# Editing a Helical Minibinder Against 3-Isopropylmalate Dehydratase

The starting design was a 65-residue minibinder that laid two helices against the small subunit of 3-isopropylmalate dehydratase from Staphylococcus aureus.

Target: MAAIKPITTYKGKIVPLFNDNIDTDQIIPKVHLKRISKSGFGPFAFDEWRYLPDGSDNPDFNPNKPQYKGASILITGDNFGCGSSREHAAWALKDYGFHIIIAGSFSDIFYMNCTKNAMLPIVLEKSAREHLAQYVEIEVDYQIKLCHHQTRVSILKLMKLGRINL

Starting design: NPSEEAANLFNLEVQIRLLEIAQKFQKLVSKVKDEKVKEKLIEAFSELLEKAQQAAAEEAEEMAQ

In silico complex, binder last:
């Protein structure tokens, strides 16, 4: 029987946000935590960066830019999700539309909140993250393994689709 | 291809759920002091995890057709 390659891939548009130490207050300001519902946090994600003081979209915020519209893969810096352990940050990111977050590192609690909320956290070194940020869309072939002292998520293969011009 | 996109997202979500289960297993097994027992438990669970991952990926492949 010929080996059939299992489907362990995800293809999606990327958006880069290369700040280090993006904390949970920056992801979801605590003024929004009064909500009873788990859903509907998407509009509040990155509230202070995403909107200008008059409430209109901030054109300098990458996720608002036309070339990044519809992104489901966030590529970001080190220590993503630091600060408080509030799960609301993961709810906001998931509702915003992200399925995969690629960072240089994650806070431990935020990493677990991602997996609880059906977002795949992937650790990737800086030069590789910078290379991927040149593309509109990527295809990730991922592998999840259990090791003696930890679970591991690794990228087996990356396919890049289309470049962001410049 | 919409059916392929839906299948890939389905598999991703199932694989993330399996990751969550594996993380919970790791917490439980970390309390085991006997290293030989711990190793056997990890080996057994890893085999089940791999089989579950393969089954989910095969289901997704069927969805893509």

On the binder's first helix, L12, I16 and L19 covered a largely nonpolar stretch of the target that included I100, L120, Y142 and I144, while E13 formed a salt bridge with target K94. The second helix ran from target H148 to I7, its Q53 hydrogen-bonding to the backbone of target I144. All structures and binding outcomes here were computed, and none was tested by experiment.

## I to V at position 16

Binder I16, which rested against target T115, A118, M119 and L120, was shortened to valine. The edit improved the predicted affinity, and the variant became the current lead. Valine kept the same partners, while binder E13 gained contact with target A118, and binder E20 and Q23 with target T115. The smaller side chain may have let the helix settle closer.

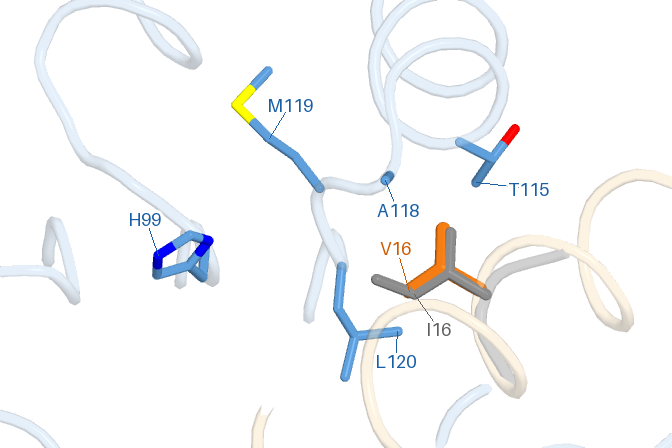
I to V at position 16, with the old side chain in gray, the new one in orange, and target H99, T115, A118, M119 and L120 in blue. Throughout, dashed lines are the polar contacts of just the one model drawn; the text counts only contacts that most of the models share.

## Q to I at position 15

Isoleucine replaced binder Q15, then lying against target T8 and Y142. So edited, the binder was expected to bind less strongly, and glutamine stayed. Isoleucine also reached target I144, but despite other gains, binder L12 lost its packing with target Y142 and binder E13 its salt bridge. The branched side chain may have shifted the helix away from more valuable contacts.

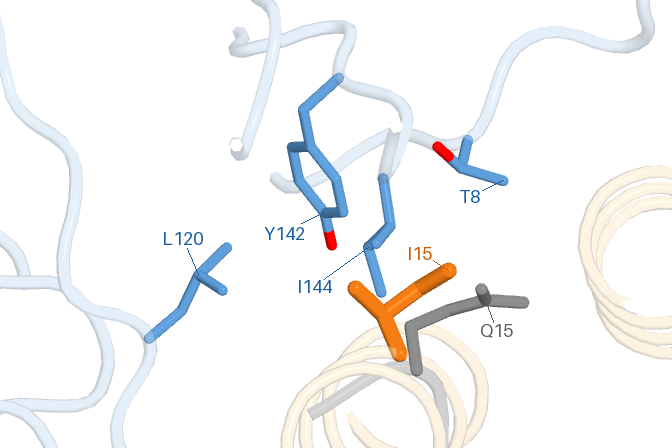
Q to I at position 15, beside target T8, L120, Y142 and I144.

## Q to L at position 54

Binder Q54, which only grazed target A3 and K5, became leucine. The variant roughly matched the current lead in predicted binding and was set aside. Leucine settled against target P6, a contact apparently too peripheral to matter.

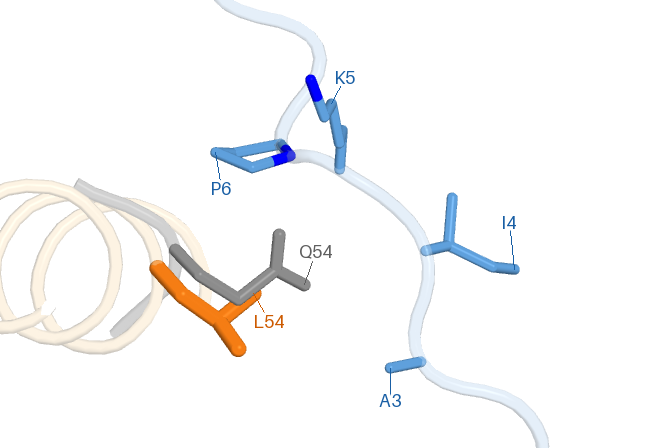
Q to L at position 54, near target A3, I4, K5 and P6.

## Q to E at position 53

Glutamate replaced binder Q53, the hydrogen-bond partner of the target I144 backbone. Predicted binding deteriorated sharply, and the edit was dropped. The bond vanished, leaving glutamate just brushing target Q143 and I144, and the first helix lost some packing on target T115 and T151. Glutamine's amide can donate a hydrogen bond to a backbone carbonyl and a carboxylate cannot, which probably explained the loss.

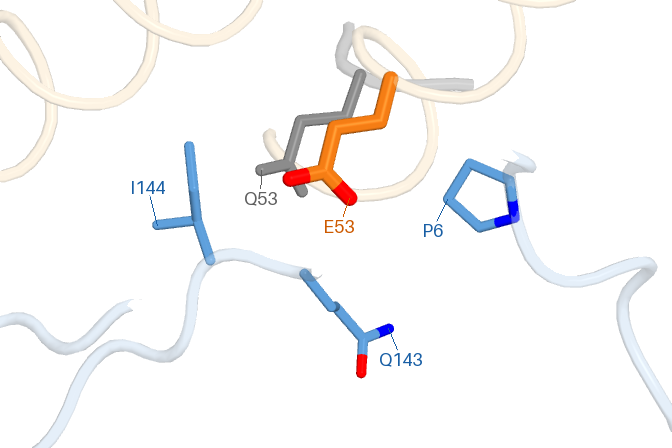
Q to E at position 53, with target P6, Q143 and I144.

## E to Y at position 50

Binder E50, which had no lasting contact with the target, became tyrosine. Modelled affinity was conserved, and the current lead stood. The ring found no partner either, consistent with a position outside the interface.

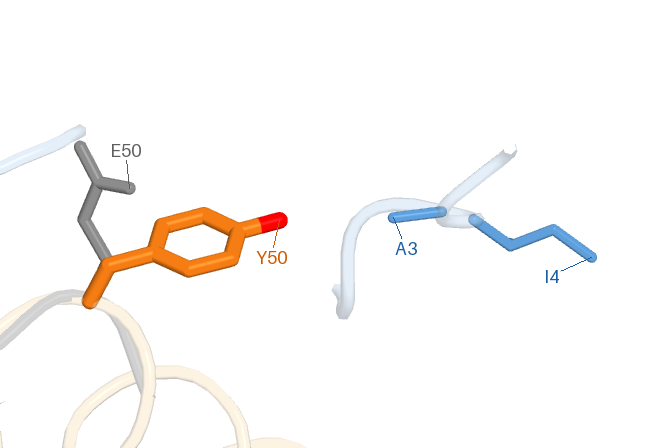
E to Y at position 50, with target A3 and I4.

## S to K at position 3, N to Q at 8, K to Q at 24 and A to E at 57

Four edits came together. In the current lead, binder N8 skimmed target T9 and Y10, while binder S3, K24 and A57 made no persistent contact. With lysine at 3, glutamine at 8 and 24, and glutamate at 57, the binder was predicted to bind more strongly, and all four were carried forward.

Binder Q8 hydrogen-bonded to target T9, E57 lay against target I7 and T8, Q24 grazed target M112, and K3 remained free. Binder N11 and the L12 backbone gained hydrogen bonds to target Y142, as did binder R17 to the target K116 backbone, though binder Q23 and F25 lost packing. The richer polar network plausibly helped, but no single edit could be credited.

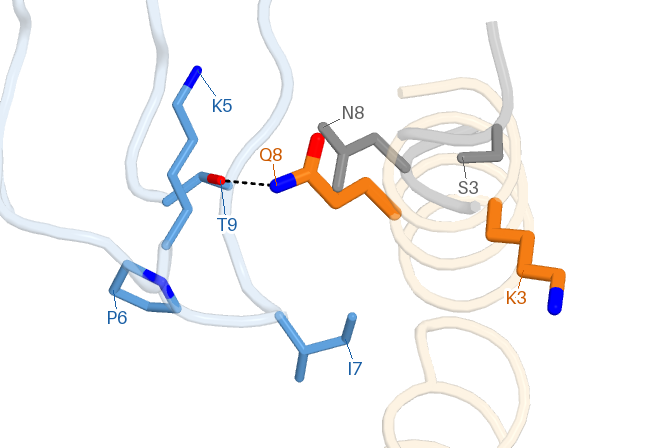
N to Q at position 8 and S to K at position 3, with target K5, P6, I7 and T9.

## A to S at position 22

Serine replaced binder A22, which sat against target L146. The current lead was about equalled in computed binding and kept its place. Serine met that leucine only lightly, suggesting that the alanine contact had contributed little.

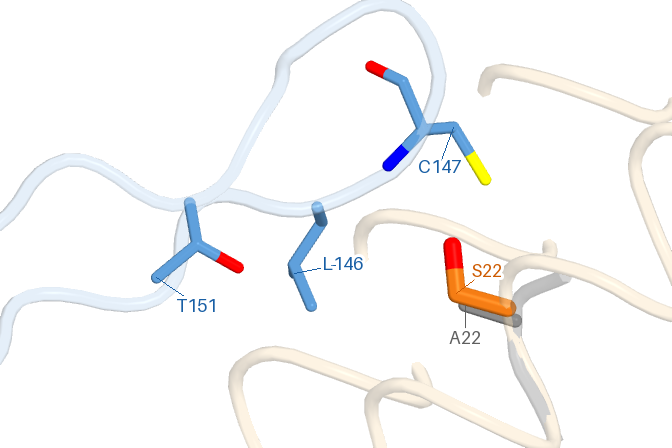
A to S at position 22, beside target L146, C147 and T151.

## L to F at position 12

Binder L12, nestled among target Y10, I100, L120 and Y142, became phenylalanine. Binding weakened in the prediction, so leucine was retained. The ring added target H99, but the hydrogen bonds from this position's backbone and binder N11 to target Y142 were lost, as was that from binder Q8 to target T9. The rigid ring probably crowded the pocket and displaced its polar neighbours.

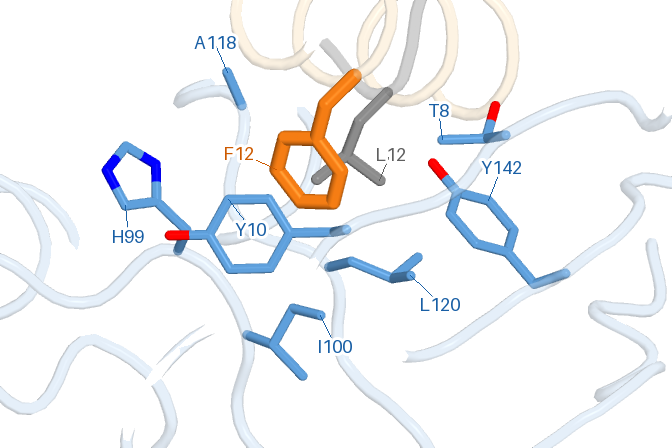
L to F at position 12, among target Y10, H99, I100, L120 and Y142.

## L to T at position 9, L to W at 19, Q to I at 23 and E to F at 61

Before these edits, binder L9 touched target H99, and L19 touched target T115, I144, L146 and T151. Binder Q23 met target Y111 and hydrogen-bonded to T115, while binder E61 touched target I7. Introduced together, the four edits compromised the predicted affinity, and none was kept.

Tryptophan extended to target Y111, L120 and P121, isoleucine moved to target M112 and H149, phenylalanine met target I4, and threonine scarcely reached target Y10 and H99. The lost glutamine hydrogen bond, looser packing at position 9 or tryptophan's bulk could each have been responsible.

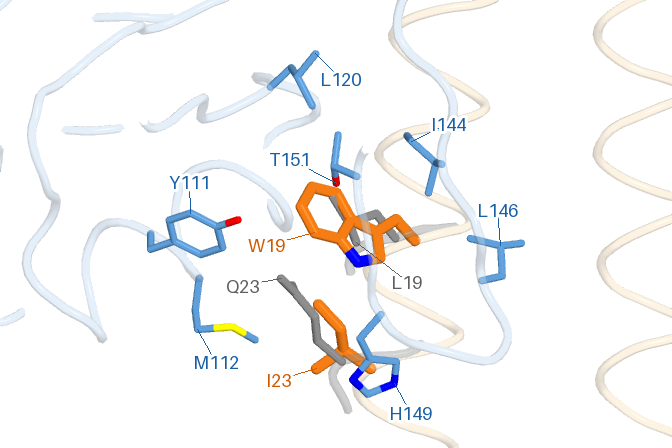
L to W at position 19 and Q to I at position 23, with target Y111, M112, L120, I144, L146, H149 and T151.

## L to F at position 49

Phenylalanine replaced binder L49, a neighbour of target L146. The variant was expected to bind about as strongly and was not adopted. The ring kept that partner, which gained contact with binder F45 and lost it with binder Q53, seemingly an even trade.

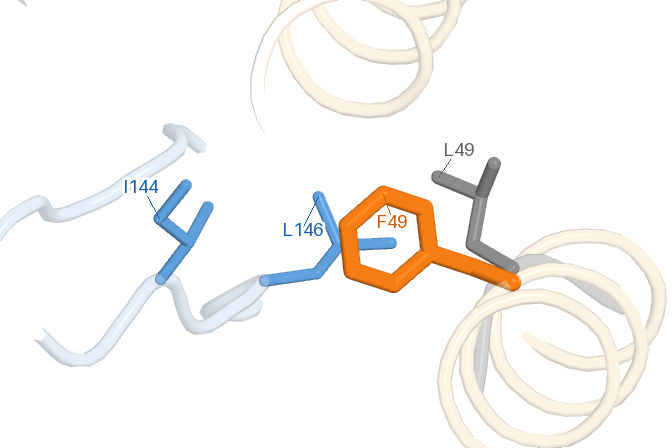
L to F at position 49, beside target I144 and L146.

## E to D at position 61

Binder E61, which leaned on target I7, was shortened to aspartate. The variant drew level with the current lead in modelled binding, without replacing it. Aspartate hardly reached the isoleucine, so close packing from this position appeared dispensable.

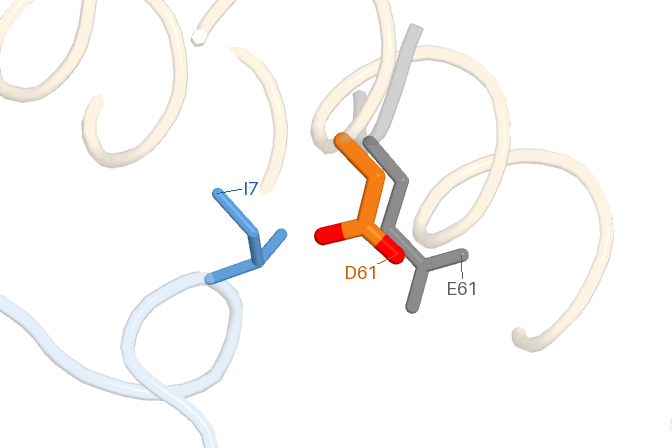
E to D at position 61, near target I7.

## L to M at position 12

Methionine replaced binder L12 in the pocket of target Y10, I100, L120 and Y142. Predicted binding held steady, and leucine stayed. Methionine kept these partners and the backbone hydrogen bond to target Y142, and added target H99, although binder Q8 and N11 lost their bonds to target T9 and I7. A flexible nonpolar chain presumably adapted better than the ring had.

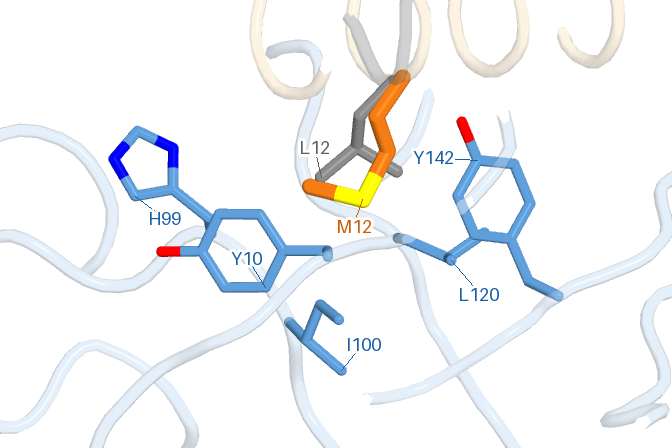
L to M at position 12, among target Y10, H99, I100, L120 and Y142.

## E to Y at position 20

Binder E20, lying along target T115 and K116, became tyrosine. The edit raised the computed affinity, and this variant became the current lead. Tyrosine held both contacts and added target M112. Its broad face likely covered the methionine and the nonpolar parts of threonine and lysine better than glutamate could.

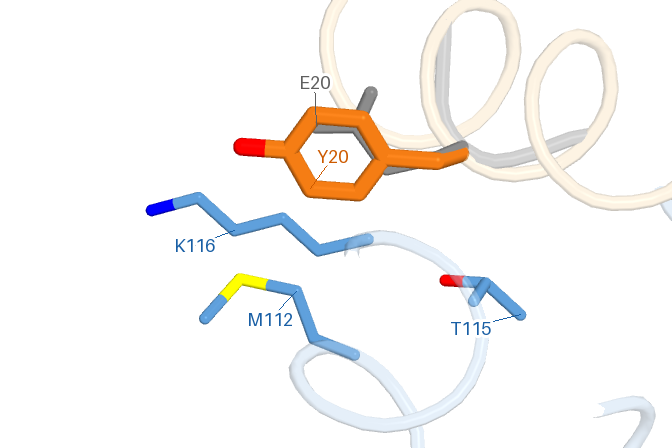
E to Y at position 20, beside target M112, T115 and K116.

## A to V at position 60

Valine replaced binder A60, which touched target I7. The edited binder was predicted to bind less strongly, and alanine remained. Valine touched the same residue, so the contacts did not explain the result. Its lower helix propensity was one possible cause.

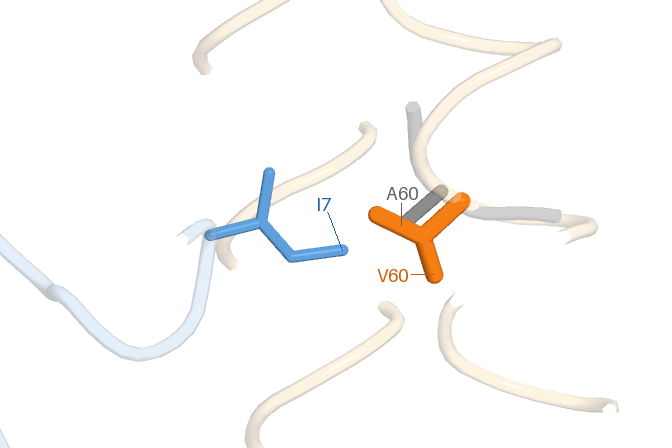
A to V at position 60, next to target I7.

## L to F at position 19

Binder L19, set against target T115, I144, L146 and T151, became phenylalanine. The current lead was approximately matched in predicted binding and was retained. The ring gave up target L146 for Y111 and V153, suggesting a site with room for an aromatic group but no preference for it.

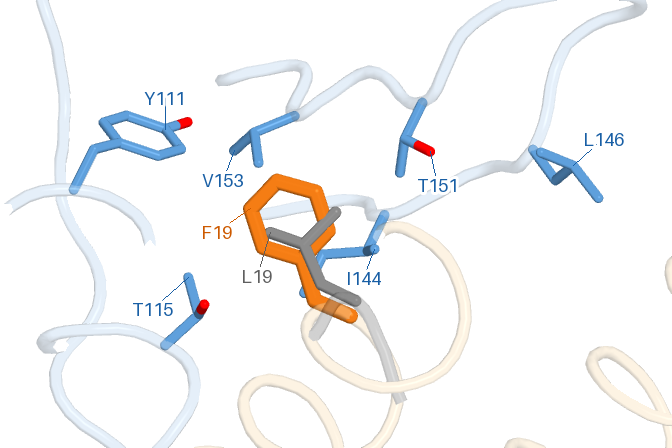
L to F at position 19, among target Y111, T115, I144, L146, T151 and V153.

## L to D at position 12

Aspartate replaced binder L12 amid target Y10, I100, L120 and Y142. Predicted binding fell steeply, and the edit was discarded. The variant could not be placed reliably on the target, so its contacts were unknown. Burying a charge in a pocket that had accepted leucine and methionine was probably too costly.

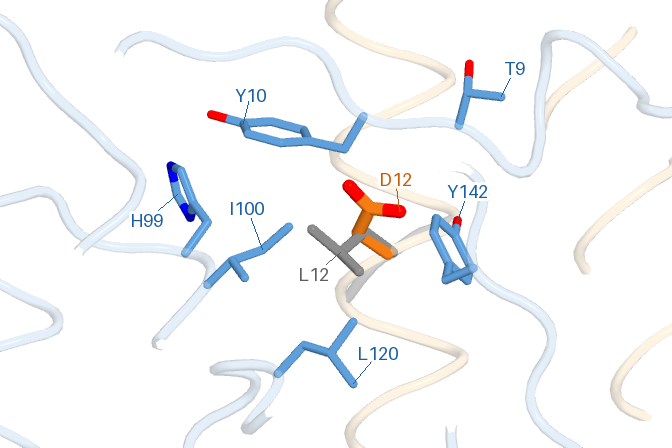
L to D at position 12, laid onto the earlier design's pose, with target T9, Y10, H99, I100, L120 and Y142.

## The final design

The best design was the one completed by E to Y at position 20. It also carried I to V at 16, S to K at 3, N to Q at 8, K to Q at 24 and A to E at 57. Its predicted binding far exceeded that of the start, and its interface was modelled with confidence.

Final design: NPKEEAAQLFNLEVQVRLLYIAQQFQKLVSKVKDEKVKEKLIEAFSELLEKAQQAAEEEAEEMAQ

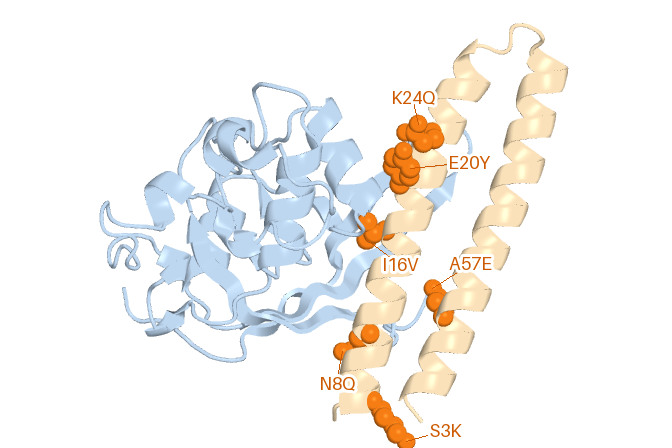
The final complex, with the target in pale blue, the binder in pale orange and side chains that differ from the start as orange spheres.

## What the target wanted from a binder

The predictions favored a nonpolar ridge on the binder's first helix: leucine or methionine at 12 in the pocket beside target Y142, compact valine at 16, leucine or phenylalanine at 19, and tyrosine at 20 over target M112. Around it they favored glutamine at 53, bonded to the target I144 backbone, and glutamine at 15. Binder Q8, N11, E13, R17, Q23 and E57 supplied further hydrogen bonds and salt bridges, though none was tested alone.

The predictions disfavored a carboxylate at binder position 12 or 53 most of all, followed by phenylalanine at 12, isoleucine at 15 and valine at 60. The single edits at 22, 49, 50, 54 and 61 mattered little. Added bulk was best avoided where it cost the surrounding polar contacts.